How does a small protein hold a surface where greasy side chains lie right beside charged ones? Our target, a restriction endonuclease type IV Mrr domain-containing protein from Cyanophyceae, posed that problem. Its helices offered leucine, isoleucine and methionine, its strands offered aromatic rings, and lysines were scattered through both.

Here is the target: MESKVFKQGNYIWECKSSHHSSGEIDLNYLKTAIKSVETRWEREGKPSGYYYVFPVNLITNTTRQELERFKQAYQGEVDINYYDREQVQKLIQNLSKLSDMKSLVDYIKQVWKV

And here is the starting minibinder, of 93 residues: SRRQRRRDKYVLDNLAELLMYLPYNVPDPDGPIDFDPRLIRLQRRFLRSLRRADPRLYREYRRAARRTRDPDRILFLAIQAGVRFALRRFYGQ

Predicted starting complex, target first:
């Protein structure tokens, strides 16, 4: 599992990918990663938003349920969102149809809610 | 191959970082893009990774980019090259 973290102001983005043969994110790996993030927040403070992007992996129903549990646990405190391969693919497909930078930036702001 | 897959993933990771950062550099949709040092580094790193992973697509980008001096248009063309790469290599397009 490879991971890349971006920080912009009080918002954190984490881009995660696995080359696992099934193309799916492992639930136990995700639970461990969430616990690690929660431990960091206890030490360093909570961000305003935390966003997961899985550009090459599918998320199973059980993994999605765990992400939804995490999101609900911090509702009103941390804005938690996630985007799986299907959502990233849709973003990328829609970007391919745009003809200028203004429309591209407007669409990205709409999708990422930034 | 495993090496090619790593190179391809690195391109996608760089594109993603560029797309996540870009909105912070255009606070006014009618205003100019702020080409701060971080955006410049992201664009350069992304383009180097694209050239390494797909030299043909990189050359198509370069040909198109040579026709303008507008940095916004150059960045748009770079992003579109990355979008085409992602569709071909990761999303079966």

All the structures and binding effects you will meet were computed, and none was measured. Mutations were always in the binder, and each variant was built on the running best, initially the starting design.

## Variant 1

The binder bearing M to Y at position 20 and D to Q at position 30 was predicted to stick as well as the running best. Tyrosine kept the target's F6 and W13, left V53, and hydrogen-bonded to the backbone of Q8 and Y11. Glutamine gave up a salt bridge to target K102. Gain and loss may have cancelled, and neither mutation was kept.

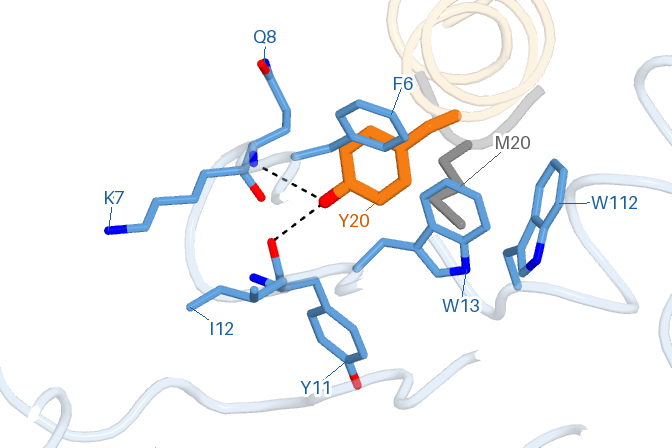
M to Y at position 20, old side chain gray and new orange, with target residues including F6 and W13 in blue. Only one of the repeated predictions is pictured each time, with dashes for its possible hydrogen bonds; the description keeps to bonds found in a majority of the models.

## Variant 2

Following P to A at position 23 and Y to F at position 91, binding was expected to be just as tight. Alanine stayed against target I108 and reached W112. Phenylalanine, lacking the hydroxyl, lost a hydrogen bond to the backbone of target P55, but still lay against R85 and Q89. The starting design stayed.

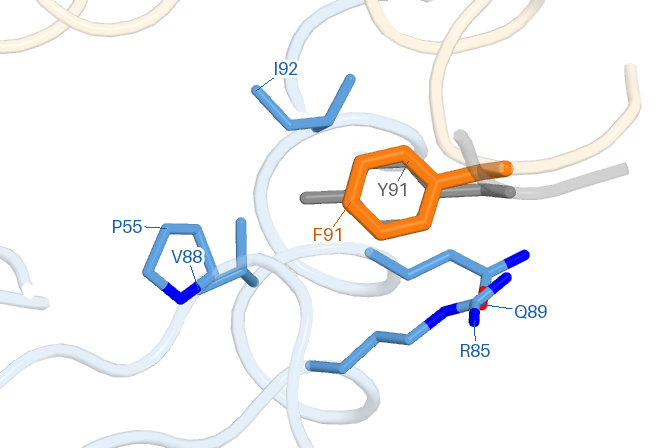
Y to F at position 91, with target P55, R85 and Q89.

## Variant 3

With M to I at position 20, the binder's modelled hold was stronger. Isoleucine retained methionine's partners on the target, F6, W13 and V53, and added W112. A branched, less flexible side chain may settle among those rings at a smaller cost in freedom. This became the running best.

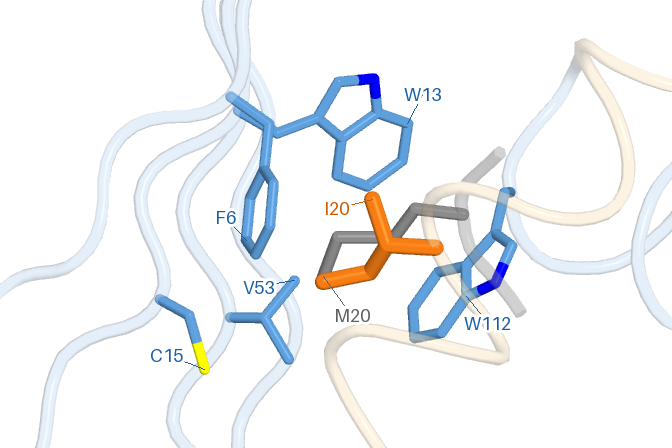
M to I at position 20, with target F6, W13 and W112.

## Variant 4

Bearing K to L at position 9 and L to V at position 15, the binder stuck about equally well in the prediction. Leucine met target H19 and V56 as lysine had, while position 15 only grazed target I92 either way. Neither was carried forward.

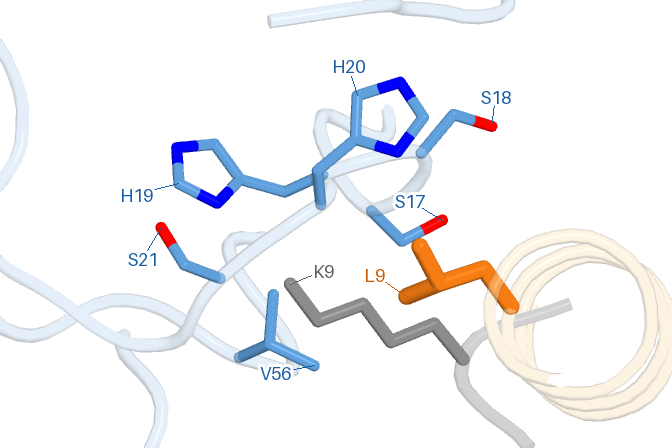
K to L at position 9, with target H19 and V56.

## Variant 5

After D to Y at position 13, computed binding was about as tight as before. Aspartate had hydrogen-bonded to target S17 while sitting near the like charge of E2. Tyrosine instead rested on K4, C15 and S17, apparently an even trade, and was not kept.

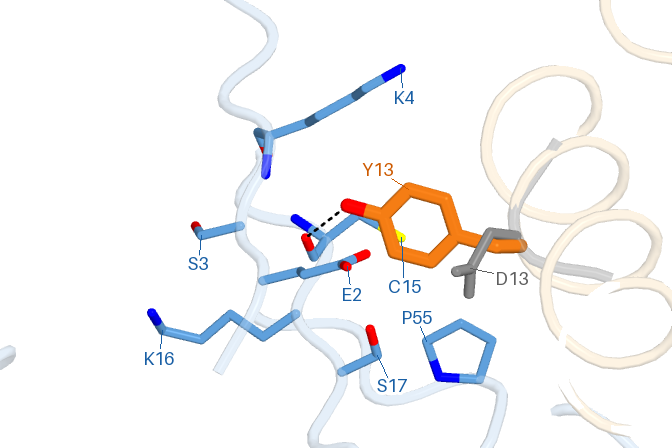
D to Y at position 13, with target E2, K4 and S17.

## Variant 6

With V to K at position 83 and Y to L at position 91, the predicted hold was weaker. Lysine lost valine's contact with target L95 and brought charge to a greasy patch. Leucine touched only target Q93, abandoning tyrosine's partners P55, R85, Q89 and I92. Either could have been responsible, and both were dropped.

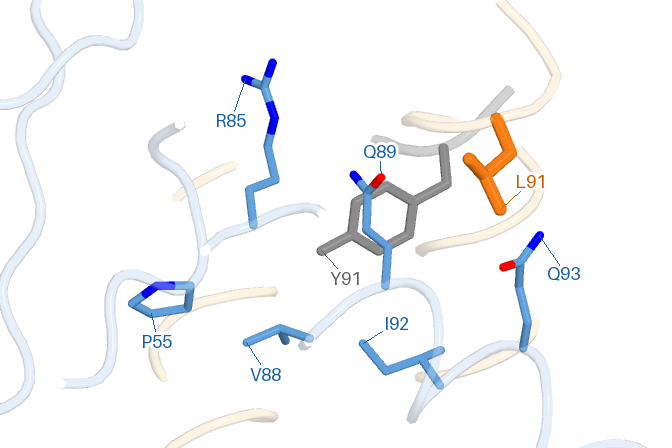
Y to L at position 91, with target R85, Q89 and Q93.

## Variant 7

The binder bearing Y to M at position 24 and R to A at position 38 was predicted to stick better. Tyrosine had hydrogen-bonded to target W13; methionine packed against that ring and F6 while keeping Q8. Alanine surrendered a hydrogen bond to the backbone of target K7. Flexible methionine may suit this aromatic patch, though its effect was not isolated. Both mutations entered the running best.

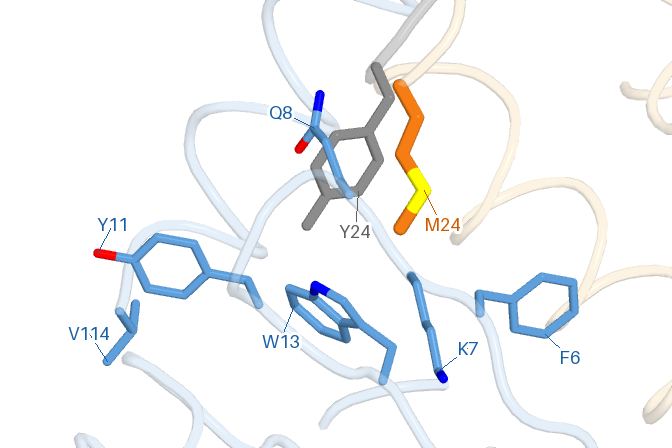
Y to M at position 24, with target F6, Q8 and W13.

## Variant 8

Following A to I at position 16 and P to A at position 23, the binder was expected to bind more tightly. Isoleucine offered target P55 a larger side chain. Alanine kept target I108 and made a backbone hydrogen bond to K109, which proline had simply rested against. Fuller packing or a more relaxed helix might explain it, although this alanine had brought no gain in different company in variant 2. Both were carried forward.

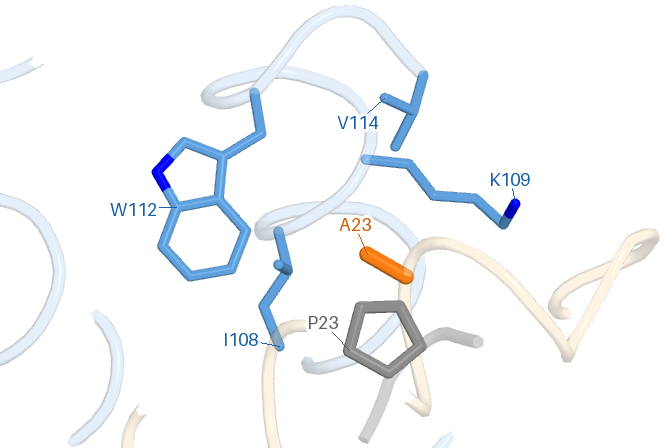
P to A at position 23, with target I108 and K109.

## Variant 9

With M to H at position 24 and D to E at position 72, the modelled hold was unchanged. Histidine preserved contacts with target Q8, Y11, W13 and V114 and added a hydrogen bond to W13, perhaps only repaying the cost of shedding water. Position 72 still just brushed target M101. Neither was kept.

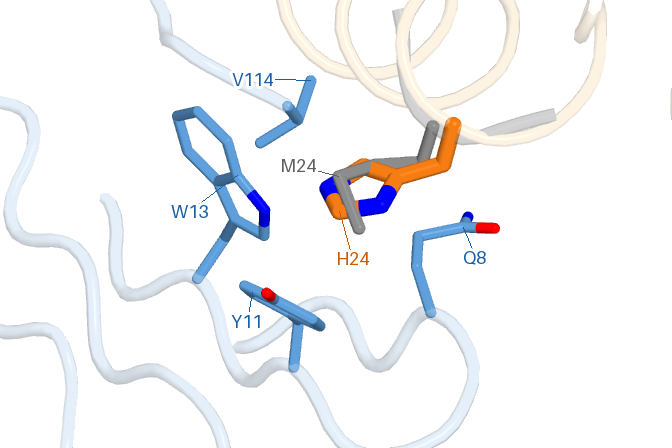
M to H at position 24, with target Y11 and W13.

## Variant 10

Carrying Y to E at position 10, the binder was predicted to stick about as well. Tyrosine had scarcely reached target K4 and glutamate found no lasting partner, so little seemed at stake. The running best stood.

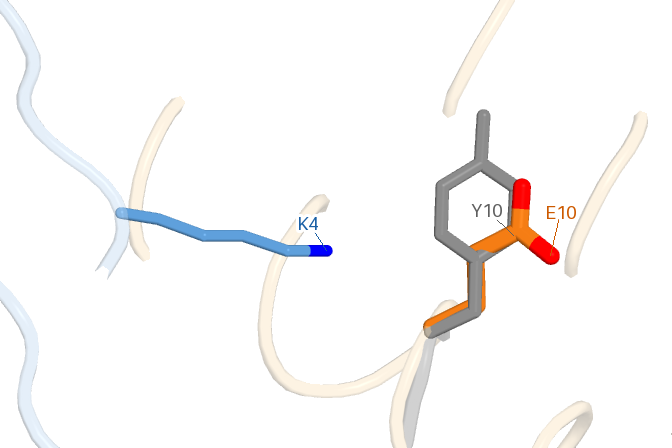
Y to E at position 10, with target K4.

## Variant 11

After I to V at position 20, computed binding remained about as tight. Valine still reached target F6, W13 and W112, suggesting that a smaller branched side chain was enough for these rings. Isoleucine stayed.

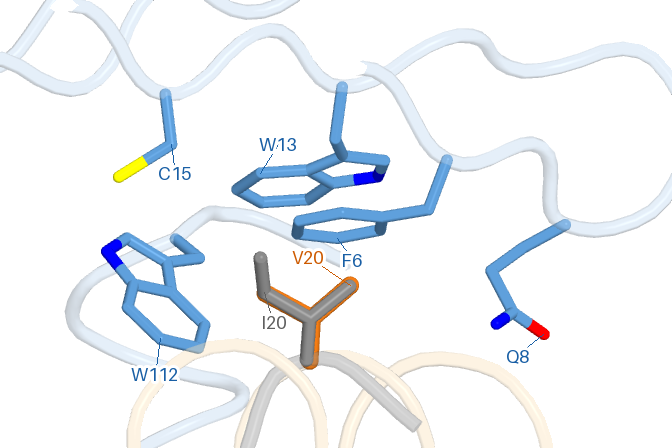
I to V at position 20, with target F6, W13 and W112.

## Variant 12

With G to E at position 31 and D to E at position 72, the predicted hold was much the same. Loop position 31 had no stable partner before or after, and either acid at 72 merely skimmed target M101. Both mutations were set aside.

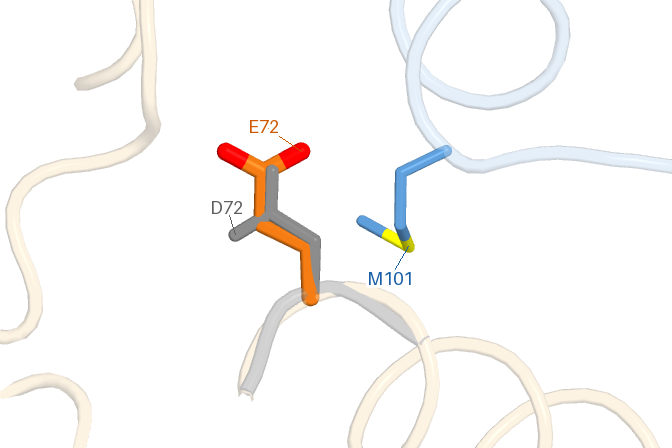
D to E at position 72, with target M101.

## Variant 13

The binder bearing D to P at position 13 was predicted to stick worse than the running best. Proline touched target K4 and C15, but lost the salt bridge that aspartate by now made with K4. Since uncharged tyrosine had been tolerated earlier, strain may be the better explanation: proline lacks the backbone hydrogen that helps stitch a helix together. Aspartate stayed.

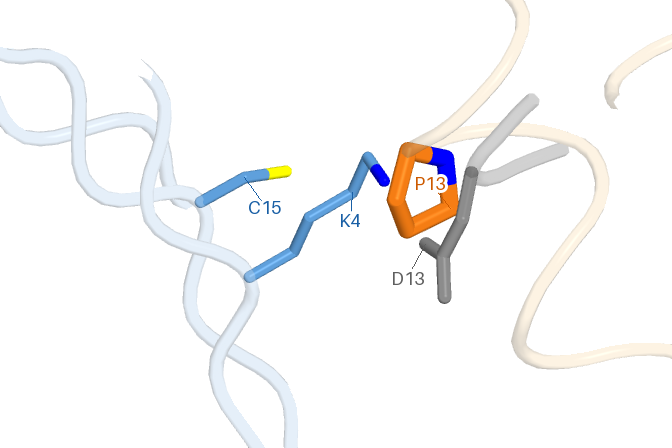
D to P at position 13, with target K4 and C15.

## Variant 14

Following Y to I at position 21 and V to E at position 26, binding was expected to be about as tight. Isoleucine largely withdrew from target Q8, glutamate let go of V105 and K109, and binder D30 lost its salt bridge to target K102. The contacts did not explain why this cost so little. Neither mutation was kept.

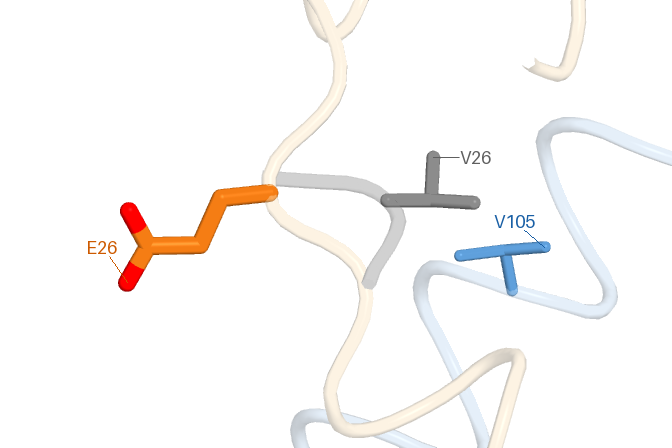
V to E at position 26, with target V105.

## Variant 15

With L to A at position 12 and L to V at position 19, the modelled hold was far weaker. Binder L12 had only lightly touched target P55, V56 and I92, and alanine brushed just V56. Valine kept target I108 and W112 but fell short of L95. Trimming both leucines may have loosened the first helix, whose I16 also left target P55. Both mutations were dropped.

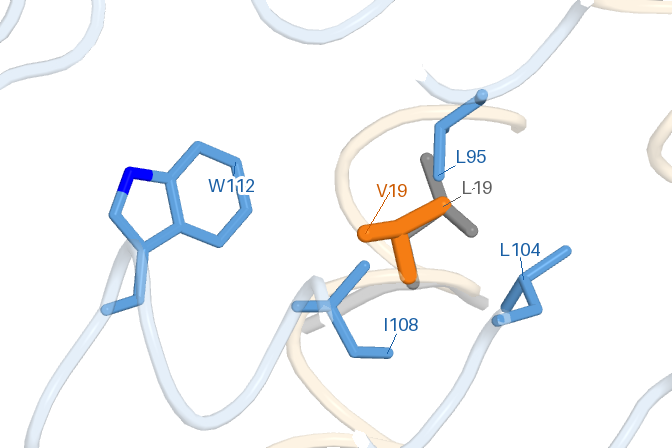
L to V at position 19, with target L95, I108 and W112.

## Variant 16

Bearing P to F at position 29 and F to H at position 76, the binder stuck about as well in the prediction. Position 29 left target V105 and D106. Histidine lost target L104 but stayed on S99, D100 and M101 and hydrogen-bonded to the backbone of L98, possibly in compensation. The running best stood.

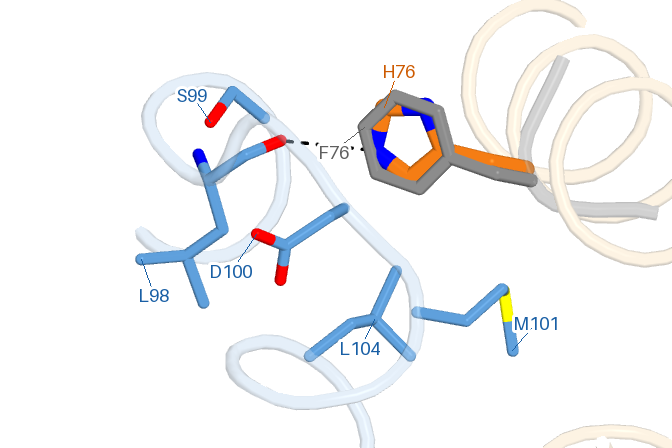
F to H at position 76, with target L98, M101 and L104.

## Variant 17

After Y to N at position 91 and Q to H at position 93, the binder was expected to bind far less tightly. Asparagine lost tyrosine's hydrogen bond to target P55 and all its packing against R85, Q89 and I92. Binder position 93 made no lasting contact either way, so the missing ring was the likelier cause. Neither was kept.

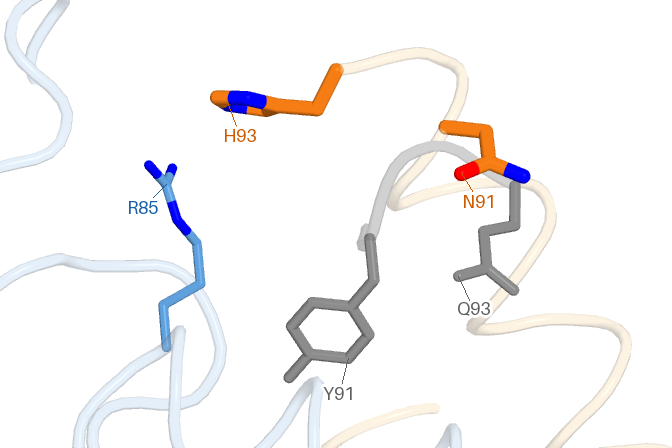
Y to N at position 91 and Q to H at position 93, with target R85 and the old binder overlaid on the new pose.

## Variant 18

With K to D at position 9, the predicted hold was weaker. Lysine had formed a salt bridge with target E2, hydrogen-bonded to S17 and touched V56. Aspartate bonded to target H19 but placed a negative charge near E2. Leucine had been tolerated in variant 4, so repulsion probably mattered more than losing the positive charge. Lysine stayed.

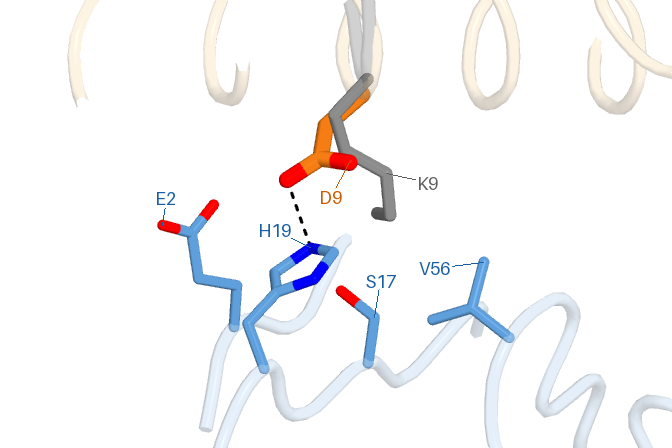
K to D at position 9, with target E2, S17 and H19.

## Variant 19

The binder bearing P to Q at position 27 was predicted to stick as well as the running best. Proline had only grazed target K109, and glutamine made no stable contact. It was not carried forward.

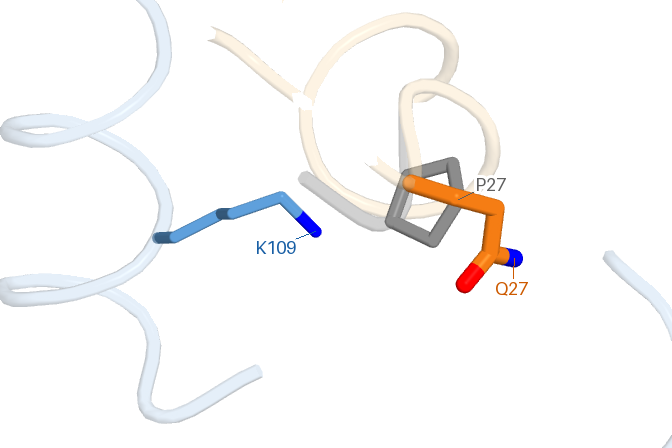
P to Q at position 27, with target K109.

## What this target wants

The overall best was variant 8, carrying I16, I20, A23, M24 and A38. It was predicted to bind far better than the start, with a confidently modelled interface.

Here is its sequence: SRRQRRRDKYVLDNLIELLIYLAMNVPDPDGPIDFDPALIRLQRRFLRSLRRADPRLYREYRRAARRTRDPDRILFLAIQAGVRFALRRFYGQ

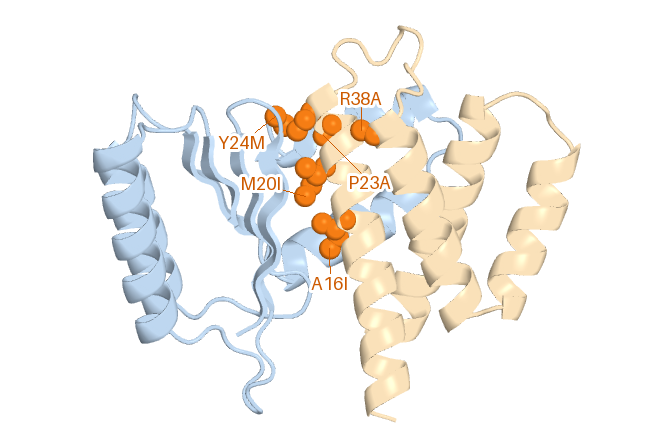
The final complex, target pale blue and binder pale orange, with side chains that differ from the start as orange spheres.

So what did the predictions favor? First, a nonpolar face on the binder's first helix: I16 on target P55, L19 reaching target L95 and I108, and isoleucine or valine at 20 among target F6, W13 and W112. Alanine suited position 23, and methionine or histidine suited 24.

Second, binder F76, I79, V83 and L87 covered the target from I92 to L104, with histidine tolerated at 76. Just beyond them, the predictions favored an aromatic ring at binder position 91, whose hydroxyl seemed dispensable.

They disfavored an acid at position 9, proline at 13, shortening both leucines at 12 and 19, and the paired mutations that removed the ring at 91, one of which also put lysine at 83. Mutations in the binder's loop from 26 to 31 made little predicted difference.